# Reading a nanobody interface on a DUF1893 protein, one mutation at a time

The target is a DUF1893 domain-containing protein from Gudongella, and the binder is a nanobody, a single antibody domain that reaches its target mostly through its loops.

Target sequence: MDKLGIAKKYLYDNDLKLVVMKDGIPLAISTDRGIKPVYDVYTKELHHLEGAYIADRVTGKAAAMLLSEAGIKGIYTDLISDAAIEILEQYPILVEYKKRVPYILNREGNDMCPIEKISRRVDDVEGLIKGIEEFFVQVGTTRRGAR

Starting binder sequence: QVQLQESGGGLVQAGGSLTLSCAVSGLTLSNVLMGWFRQAPGKEREFVAAIRTSSGTPYYTDSVKGRFTISRDNAKNTVFLQMNSLKPEDTAVYYCAADPSKRSIITTRVESYDYWGQGTQVTVSS

Here is the predicted structure of the unmutated complex.
């Protein structure tokens, strides 16, 4: 089983929302939805992302920007947006997904995910981080977000 | 000052059970990632289990799944590790650790935990 397949299997076997895996070892995991798990790994565990294999459930443009900048080697995700694919294709990253969509929807399914909207308005990771942090302030101490 | 104090270690025969406790002071367990690590003689400290105290969501390393249970009692500011079906390879000093950063991840990395207890010895005889 290749390294990306190991991460994917670990995600499903343990009913997780995010797995960061390097050399077959899970370095970080999450059961939480939204951008916050990826944001936390990027901002607090950045050195562990380089060369890592990621298994995710929903990958929008914001997650793709952070993970590609961090130098991951591969990602599996259940759902990926067109913009996320466009970002990841600029890097030597193995990409596997179950389903591709034009953009990530909010939880109600009636509008674009707020984080997806933020990612479209920024040019780089620095701007993205600032936008995500402003979003977290707006929703209070409880960090919720569709990616 | 944050202090973590482990207790409940001891000598037990293979197949036996032991409950470790970690009493926490200086930090309220409302939303903290609490972890258990262990260090066998001559080995690096390794991850065993963690719990997000707000949700009670646990996570275990593969070698202890189904045998160990991590839990917490936020009112008593205490975290527990119930260890069943103990094996000689579980022999180690067990450490309690805390990451109060309120991150949405469970990290298995020693470096990610800010506060540590002194450790409690668990010895499993064959």
């Amino acid at each position: 089983m290749d390294k990306l397949g190991i991460a994917k299997k670990y995600l499903y076997d343990n009913d997780l929302k995010l797995v960061v895996m390097k050399d077959g070892i899970p370095l970080a995991i999450s059961t939480d939805r939204g951008i916050k798990p990826v944001y936390d790994v990027y901002t607090k565990e950045l050195h562990h992302l380089e060369g890592a294999y990621i298994a995710d459930r929903v990958t929008g443009k914001a997650a793709a920007m952070l993970l590609s900048e961090a130098g991951i080697k591969g990602i599996y995700t259940d759902l990926i947006s067109d913009a996320a694919i466009e970002i990841l294709e600029q890097y030597p990253i193995l990409v596997e997904y179950k389903k591709r969509v034009p953009y990530i929807l909010n939880r109600e399914g009636n509008d674009m995910c707020p984080i997806e909207k933020i990612s479209r308005r920024v040019d780089d990771v620095e701007g993205l981080i600032k936008g995500i942090e402003e979003f977290f302030v707006q929703v209070g101490t409880t960090r919720r977000g569709a990616r | 000052q944050v202090q973590l104090q482990e207790s409940g270690g001891g000598l037990v025969q293979a197949g036996g059970s032991l409950t470790l406790s970690c009493a926490v002071s200086g930090l309220t367990l409302s939303n903290v990632l609490m972890g258990w690590f262990r260090q066998a003689p001559g080995k690096e400290r390794e991850f065993v289990a963690a719990i997000r105290t707000s949700s009670g969501t646990p996570y275990y390393t593969d070698s202890v799944k189904g045998r160990f249970t991590i839990s917490r009692d936020n009112a008593k500011n205490t975290v527990f590790l119930q260890m069943n079906s103990l094996k000689p390879e579980d022999t180690a000093v067990y450490y309690c650790a805390a990451d109060p950063s309120k991150r949405s991840i469970i990290t298995t990395r020693v470096e990610s935990y800010d506060y540590w207890g002194q450790g409690t010895q668990v010895t499993v005889s064959s």

Residues are numbered sequentially along each chain as shown, not by an antibody scheme. Every structure and every binding outcome below is computed by a model; none has been measured.

## The site and the starting contacts

The site on the target combines a strand, running from Pro26 to Ser30, with nearby helical residues, among them Lys36, Pro37, Asp40, Val41, Lys44 and His48. The loop residues Asp32 and Glu45 add negative charge. The surface is therefore mixed: greasy along the strand and around Val41, charged around Asp40, Lys44 and Glu45.

The starting binder covers it mainly with CDR3, its longest loop. Binder Ile106 pairs backbone to backbone with target Ile29 and rests its side chain there, while binder Thr108 pairs in the same way with target Leu27. Binder Ile105 sits against Pro37, Asp40 and Val41. Binder Arg103 forms a salt bridge with Glu45, and binder Arg109 lies against His48. Away from CDR3, binder Tyr59 in CDR2 hydrogen bonds to target Tyr10, and framework Lys65 hydrogen bonds to target Asn14.

In each round, mutations are made in the current lead, and the result is compared with that lead. A mutant replaces the lead only if it is predicted to bind better.

## CDR3 beside Asp40 and Lys44

The first round combines p.Arg103Ser and p.Arg109Gly, both in CDR3. The pair is evaluated for its effect on binding to the target, and the predicted call is strongly favorable, so the double mutant becomes the current lead. Arg103 had lain against target Asp40 and Lys44 and bridged to Glu45; Ser103 instead hydrogen bonds to Asp40. Arg109 had rested on His48, and Gly109 makes no steady contact. One inference is that removing Arg103 relieves repulsion with the positively charged Lys44, at the price of the Glu45 salt bridge. The two changes arrive together, so neither can claim the gain.

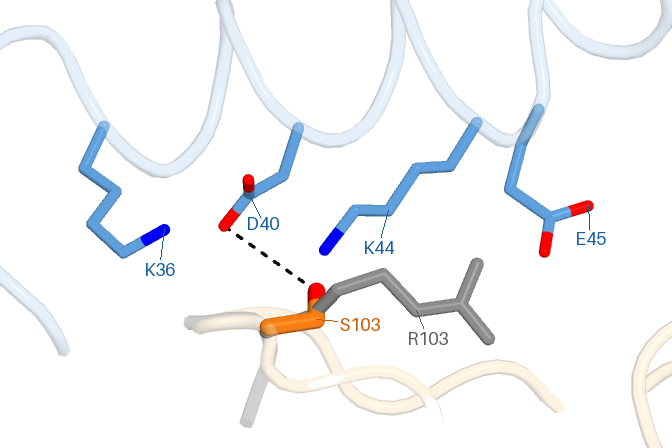
Close-up of p.Arg103Ser, with the old side chain in gray, the new one in orange, and target residues Lys36, Asp40, Lys44 and Glu45 in blue. These views use one predicted model apiece and draw its polar contacts as dashes; some don't hold up in repeat predictions, and the text doesn't count them.

The next round makes a single mutation, p.Ser104Gly. Once it is introduced, the interaction between binder and target is predicted to weaken, and the current lead stays. Ser104 had hydrogen bonded to Asp40 through its side chain, used its backbone to bond to Ser30 and Asp40, and rested against Asp32 and Lys36. Gly104 keeps only the backbone bond to Asp40. Next to it, Ser103 now lies against Asp40 and Lys44 but gives up its own hydrogen bond to Asp40. The likely reason is simple: glycine has no side chain to offer this polar corner.

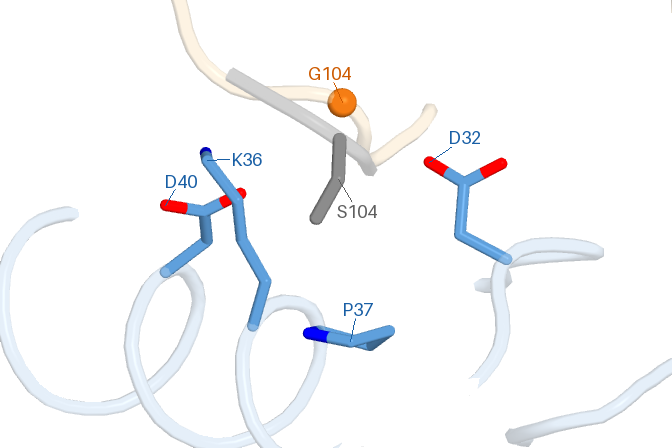
Close-up of p.Ser104Gly beside target residues Asp32, Lys36, Pro37 and Asp40.

The following round pairs p.Thr57Val in CDR2 with p.Lys102Ser in CDR3. The predicted consequence is weakened binding, and the mutant is set aside. Yet the contacts hardly move. Residue 57 grazes target Thr31 before and after, and residue 102 keeps its backbone hydrogen bond to Lys44 with either side chain. The contacts do not explain the drop, and nothing here separates the two mutations.

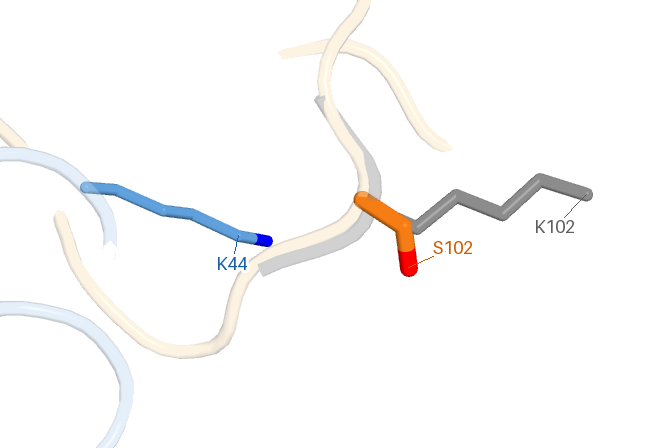
Close-up of p.Lys102Ser beside target residue Lys44.

## CDR3 along the strand and His48

Three mutations come together in this round: p.Pro58Ala in CDR2, and p.Thr107Tyr and p.Gly109Ala in CDR3. Swapping them in is predicted to leave the binder a stronger binder of the target, and the triple mutant becomes the current lead. The most visible change is at 107. Thr107 had touched only Glu45, whereas Tyr107 spreads over Ala28, Lys44, Glu45 and His48. Ala109 makes light contact with Leu27 and His48, and position 58 has no steady contact in either form. Nearby, Ile105 gains Ala28 but leaves Asp40, Glu111 settles against His48, and Ser104 now reaches Ser30 with its side chain rather than its backbone while losing its bond to Asp40. Tyrosine's large aromatic surface plausibly helps, though the round does not isolate it.

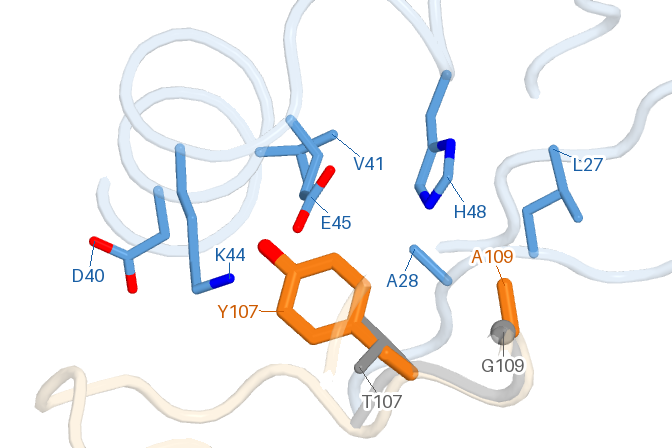
Close-up of p.Thr107Tyr and p.Gly109Ala beside target residues Leu27, Ala28, Asp40, Val41, Lys44, Glu45 and His48.

A single mutation follows, p.Ile106Met. It is evaluated for its effect on binding to the target, and the predicted call is strongly unfavorable; the current lead is kept. Ile106 holds the middle of the strand pairing, bonding backbone to backbone with target Ile29 and lying against it. With Met106, the model no longer settles on a placement it trusts, so there are no new contacts to compare. Since methionine is also hydrophobic, the inference is that side-chain shape matters here, not greasiness alone.

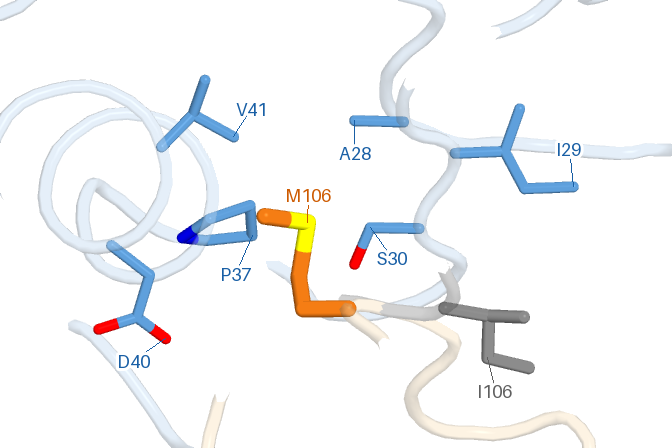
Close-up of p.Ile106Met beside target residues Ala28, Ile29, Ser30, Pro37, Asp40 and Val41.

## From the Ser30 corner to Glu45

Position 104 is tested again, this time with p.Ser104Glu. Once it is introduced, the interaction between binder and target is predicted to persist at about the same strength, and the current lead stays. Ser104 had hydrogen bonded to Ser30 and rested on Asp32. Glu104 still rests on Asp32 but loses the bond to Ser30 and brings one negative charge close to another. Those contacts look less favorable, and they do not explain why the prediction barely shifts.

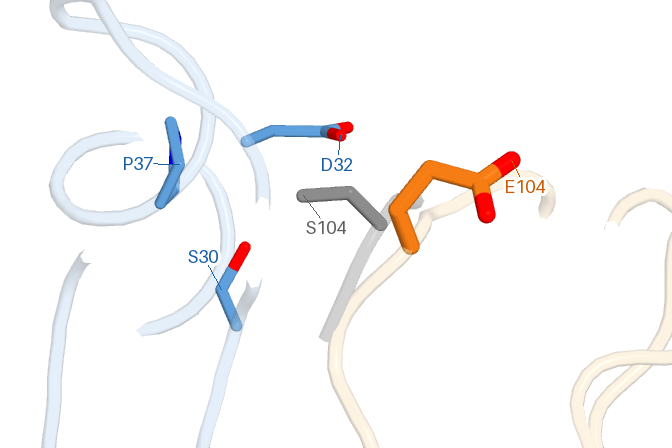
Close-up of p.Ser104Glu beside target residues Ser30, Asp32 and Pro37.

Next come p.Lys102Leu and p.Tyr107Thr, both in CDR3. The predicted consequence is weakened binding, and the pair is not carried forward. Residue 102 makes only light contacts either way, shifting from Lys36 and Asp40 to Asp40 and Lys44. Tyr107 gives up its broad contact with Ala28, Lys44, Glu45 and His48, and Thr107 offers a side-chain hydrogen bond to the backbone of Leu27 instead. The disturbance spreads: Ser103 loses its bond to Asp40, Ile105 leaves Ala28, and binder Asp99 ends up near the like-charged Glu45. Ser104 trades its side-chain bond to Ser30 for a backbone one and also bonds to the backbone of Lys36. Threonine's smaller surface is a reasonable suspect, but Leu102 may share the blame.

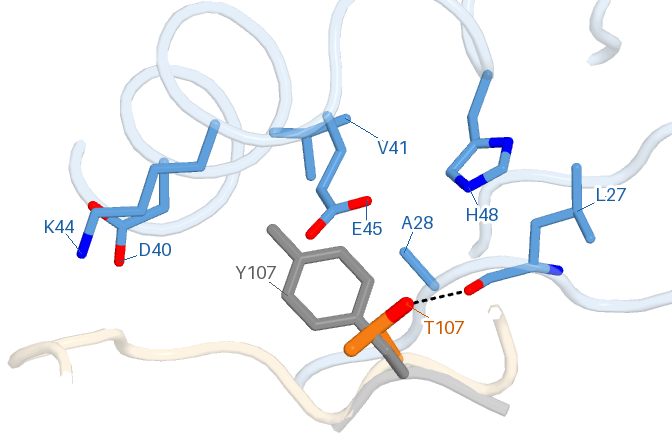
Close-up of p.Tyr107Thr beside target residues Leu27, Ala28, Asp40, Val41, Lys44, Glu45 and His48.

The next pair is p.Tyr107Glu with p.Ser112Gly. Swapping them in is predicted to leave the binder a much weaker binder of the target, so the current lead remains. Glu107 hydrogen bonds to His48 but sits against Glu45, which carries the same charge, and it loses Ala28 and Lys44. Ser112 had bonded to Glu45 and His48 through its side chain and to Lys44 through its backbone; Gly112 only grazes Glu45. Glu111 also leaves His48, while Ser104 exchanges Ser30 for Lys36 and Asp40. Charge repulsion at Glu45 probably contributes, alongside the bonds lost at 112, and the round cannot weigh one against the other.

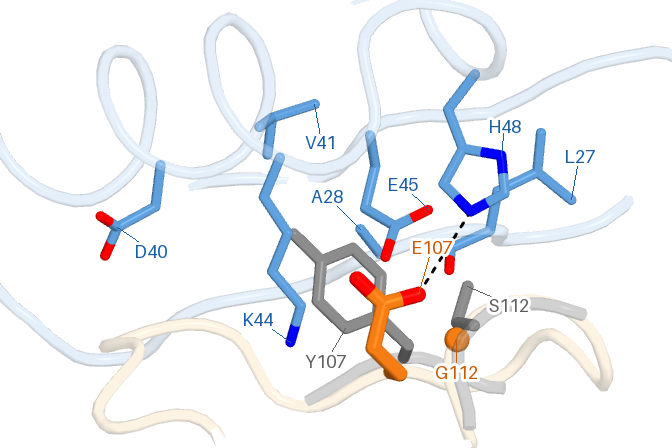
Close-up of p.Tyr107Glu and p.Ser112Gly beside target residues Leu27, Ala28, Asp40, Val41, Lys44, Glu45 and His48.

Three mutations are then combined: p.Ala58Thr in CDR2, and p.Asp99Tyr and p.Ile106Val in CDR3. The trio is evaluated for its effect on binding to the target, and the predicted call is strongly unfavorable; the current lead stays. In that lead, Asp99 forms a salt bridge with Lys44, Ile106 pairs with Ile29, and Ala58 has no steady contact. The mutant has no reliable modelled placement, so its contacts cannot be read. Tyrosine cannot replace the negative charge of Asp99, which is one plausible cost, but the change at 106 may matter as much.

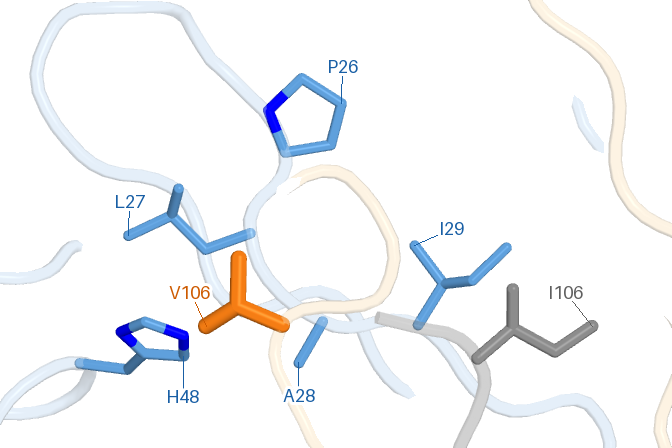
Close-up of p.Ile106Val, laid onto the earlier design's pose, beside target residues Pro26, Leu27, Ala28, Ile29 and His48.

## Around Lys44, Asp32 and the CDR2 edge

One mutation is made here, p.Ser101Gln in CDR3. Once it is introduced, the interaction between binder and target is predicted to strengthen, and the mutant becomes the current lead. Both Ser101 and Gln101 rest against target Lys44, so the type of contact is unchanged. Glutamine is longer and still polar, and may simply cover more of the lysine without adding a charge.

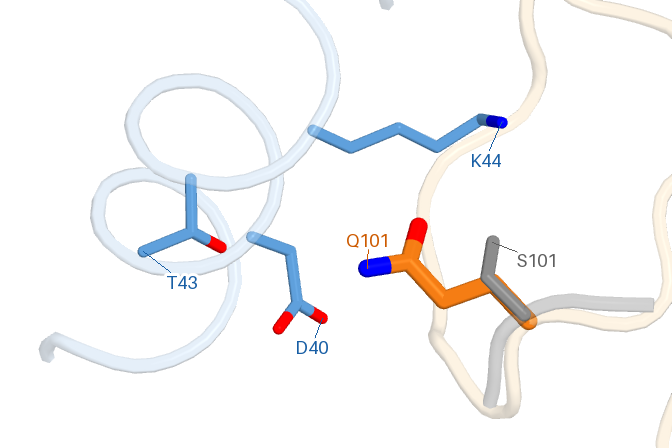
Close-up of p.Ser101Gln beside target residues Asp40, Thr43 and Lys44.

With Gln101 in place, p.Ser104Gly is tried once more. The predicted consequence is again weakened binding, and the current lead is kept. Ser104 had hydrogen bonded to Ser30 and rested on Asp32; Gly104 only grazes Ile29, Ser30, Asp32 and Asp40. The missing side chain is again the likely cause, and because the mutation stands alone, the effect belongs to this position.

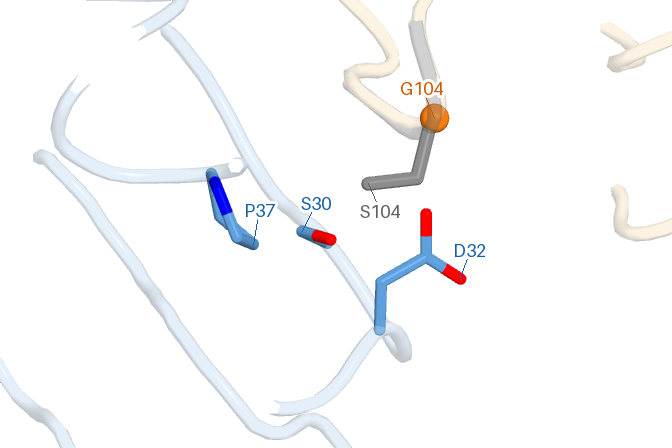
Close-up of p.Ser104Gly, made alongside Gln101, beside target residues Ser30, Asp32 and Pro37.

The next round joins p.Thr57Asn and p.Tyr59His in CDR2 with p.Asp114Gln at the far end of CDR3. Swapping them in is predicted to leave the binder about as good a binder of the target, and without a clear gain the current lead stays. Asn57 gains a hydrogen bond to target Thr31, where Thr57 had only grazed it. His59 keeps everything Tyr59 had: the bond to Tyr10 and the contact with Tyr10 and Ile29. Gln114, being uncharged, cannot keep the salt bridge that Asp114 makes with Lys44. The gain at 57 and the loss at 114 may offset each other.

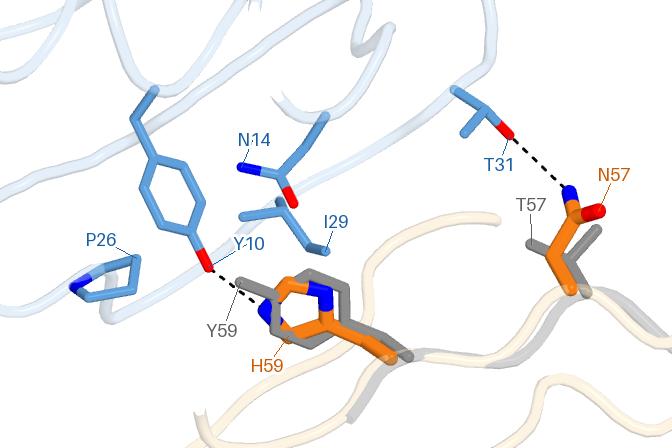
Close-up of p.Tyr59His and p.Thr57Asn beside target residues Tyr10, Asn14, Pro26, Ile29 and Thr31.

## CDR3 from 103 to 112

This round changes three CDR3 positions: p.Ser103Asn, p.Glu111His and p.Ser112Tyr. Together they are evaluated for their effect on binding to the target, and the predicted call is strongly unfavorable. The current lead stays. There, Ser103 bonds to Asp40, Glu111 lies against His48, and Ser112 bonds to Lys44, Glu45 and His48. The mutant has no placement the model is sure of, so what replaces those contacts is unknown. Tyrosine is much bulkier than serine and may not fit at 112, but no single change can be blamed.

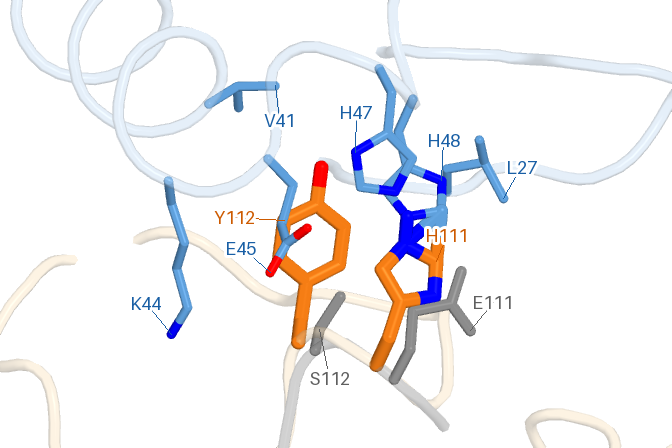
Close-up of p.Ser112Tyr and p.Glu111His beside target residues Leu27, Val41, Lys44, Glu45, His47 and His48.

Now p.Ser104Gly is joined by p.Ser112Ala. Once both are introduced, the interaction between binder and target is predicted to weaken, and the pair is dropped. Gly104 is left with the same light touches as before. Ala112 keeps the backbone bond to Lys44, but without a hydroxyl it cannot hold Glu45 and His48. Lys102 also loses its backbone bond to Lys36. Since p.Ser104Gly alone already weakens the prediction, the share due to Ala112 is unclear.

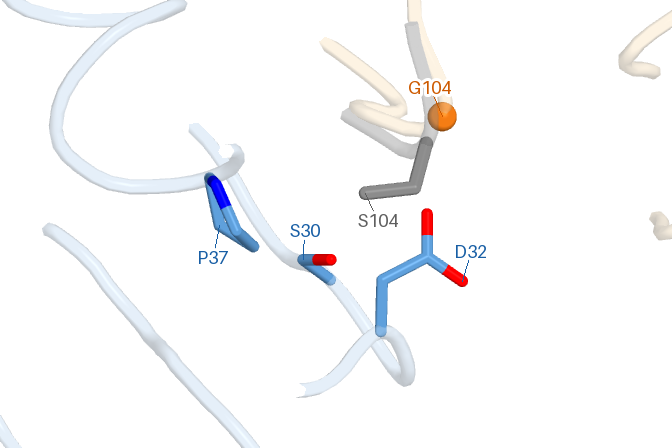
Close-up of p.Ser104Gly, made together with p.Ser112Ala, beside target residues Ser30, Asp32 and Pro37.

Another pair follows, p.Ser103Gly with p.Ile105Phe. The predicted consequence is much weakened binding, and the current lead is retained. Ser103 bonds to Asp40, and Ile105 rests against Ala28, Pro37 and Val41. The model finds no dependable placement for the mutant. Glycine cannot supply the side-chain bond, and phenylalanine may be too large for the spot isoleucine fills; the two effects cannot be separated.

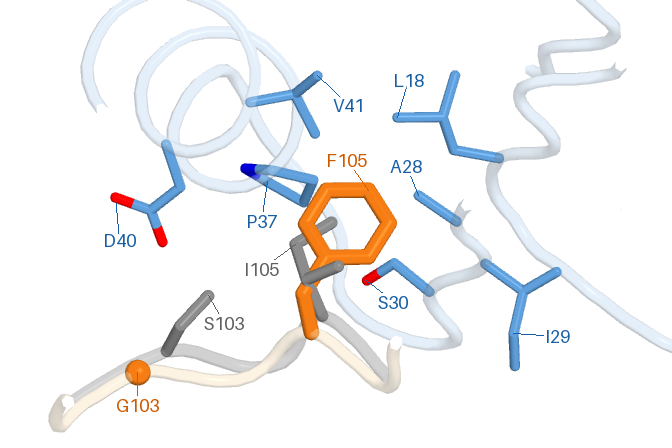
Close-up of p.Ile105Phe and p.Ser103Gly beside target residues Leu18, Ala28, Ile29, Ser30, Pro37, Asp40 and Val41.

## The best design and what this target wants

The best design is the lead that gained Gln101. It differs from the start by Ala58, Gln101, Ser103, Tyr107 and Ala109, and it is predicted to bind far better than the starting binder, with a confidently modelled interface.

Best binder sequence: QVQLQESGGGLVQAGGSLTLSCAVSGLTLSNVLMGWFRQAPGKEREFVAAIRTSSGTAYYTDSVKGRFTISRDNAKNTVFLQMNSLKPEDTAVYYCAADPQKSSIIYTAVESYDYWGQGTQVTVSS

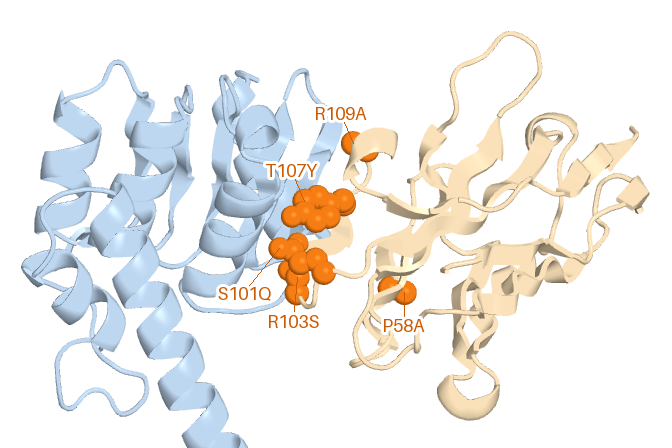
The whole complex of the best design, with the target in pale blue, the binder in pale orange, and the side chains that differ from the start shown as orange spheres.

The predictions favor a CDR3 that pairs with the target's strand and surrounds it with small polar and aromatic contacts. At the center, binder position 106 wants isoleucine against Ile29: methionine alone is predicted to be very costly, and valine appears only in a failing combination. Isoleucine at 105 suits the greasy patch of Ala28, Pro37 and Val41, though phenylalanine was tried only alongside another change.

Position 104 needs a side chain. Serine serves well and glutamate is predicted to be about equal, while glycine weakens the prediction every time, twice on its own. At 103, serine can bond to Asp40; arginine, asparagine and glycine all belong to weaker designs, but never as the only difference.

Near Lys44, Glu45 and His48, the predictions favor a broad aromatic residue at 107 and a longer polar one at 101. Threonine and glutamate at 107 fare worse, each with a partner mutation, and a negative charge facing Glu45 looks best avoided. Serine at 112 is worth keeping, since glycine, alanine and tyrosine appear only in weaker combinations. Asp99 offers Lys44 a matching charge, while the similar salt bridge from Asp114 may be less essential. In CDR2, position 59 seems to accept tyrosine or histidine, as both keep the contact with Tyr10.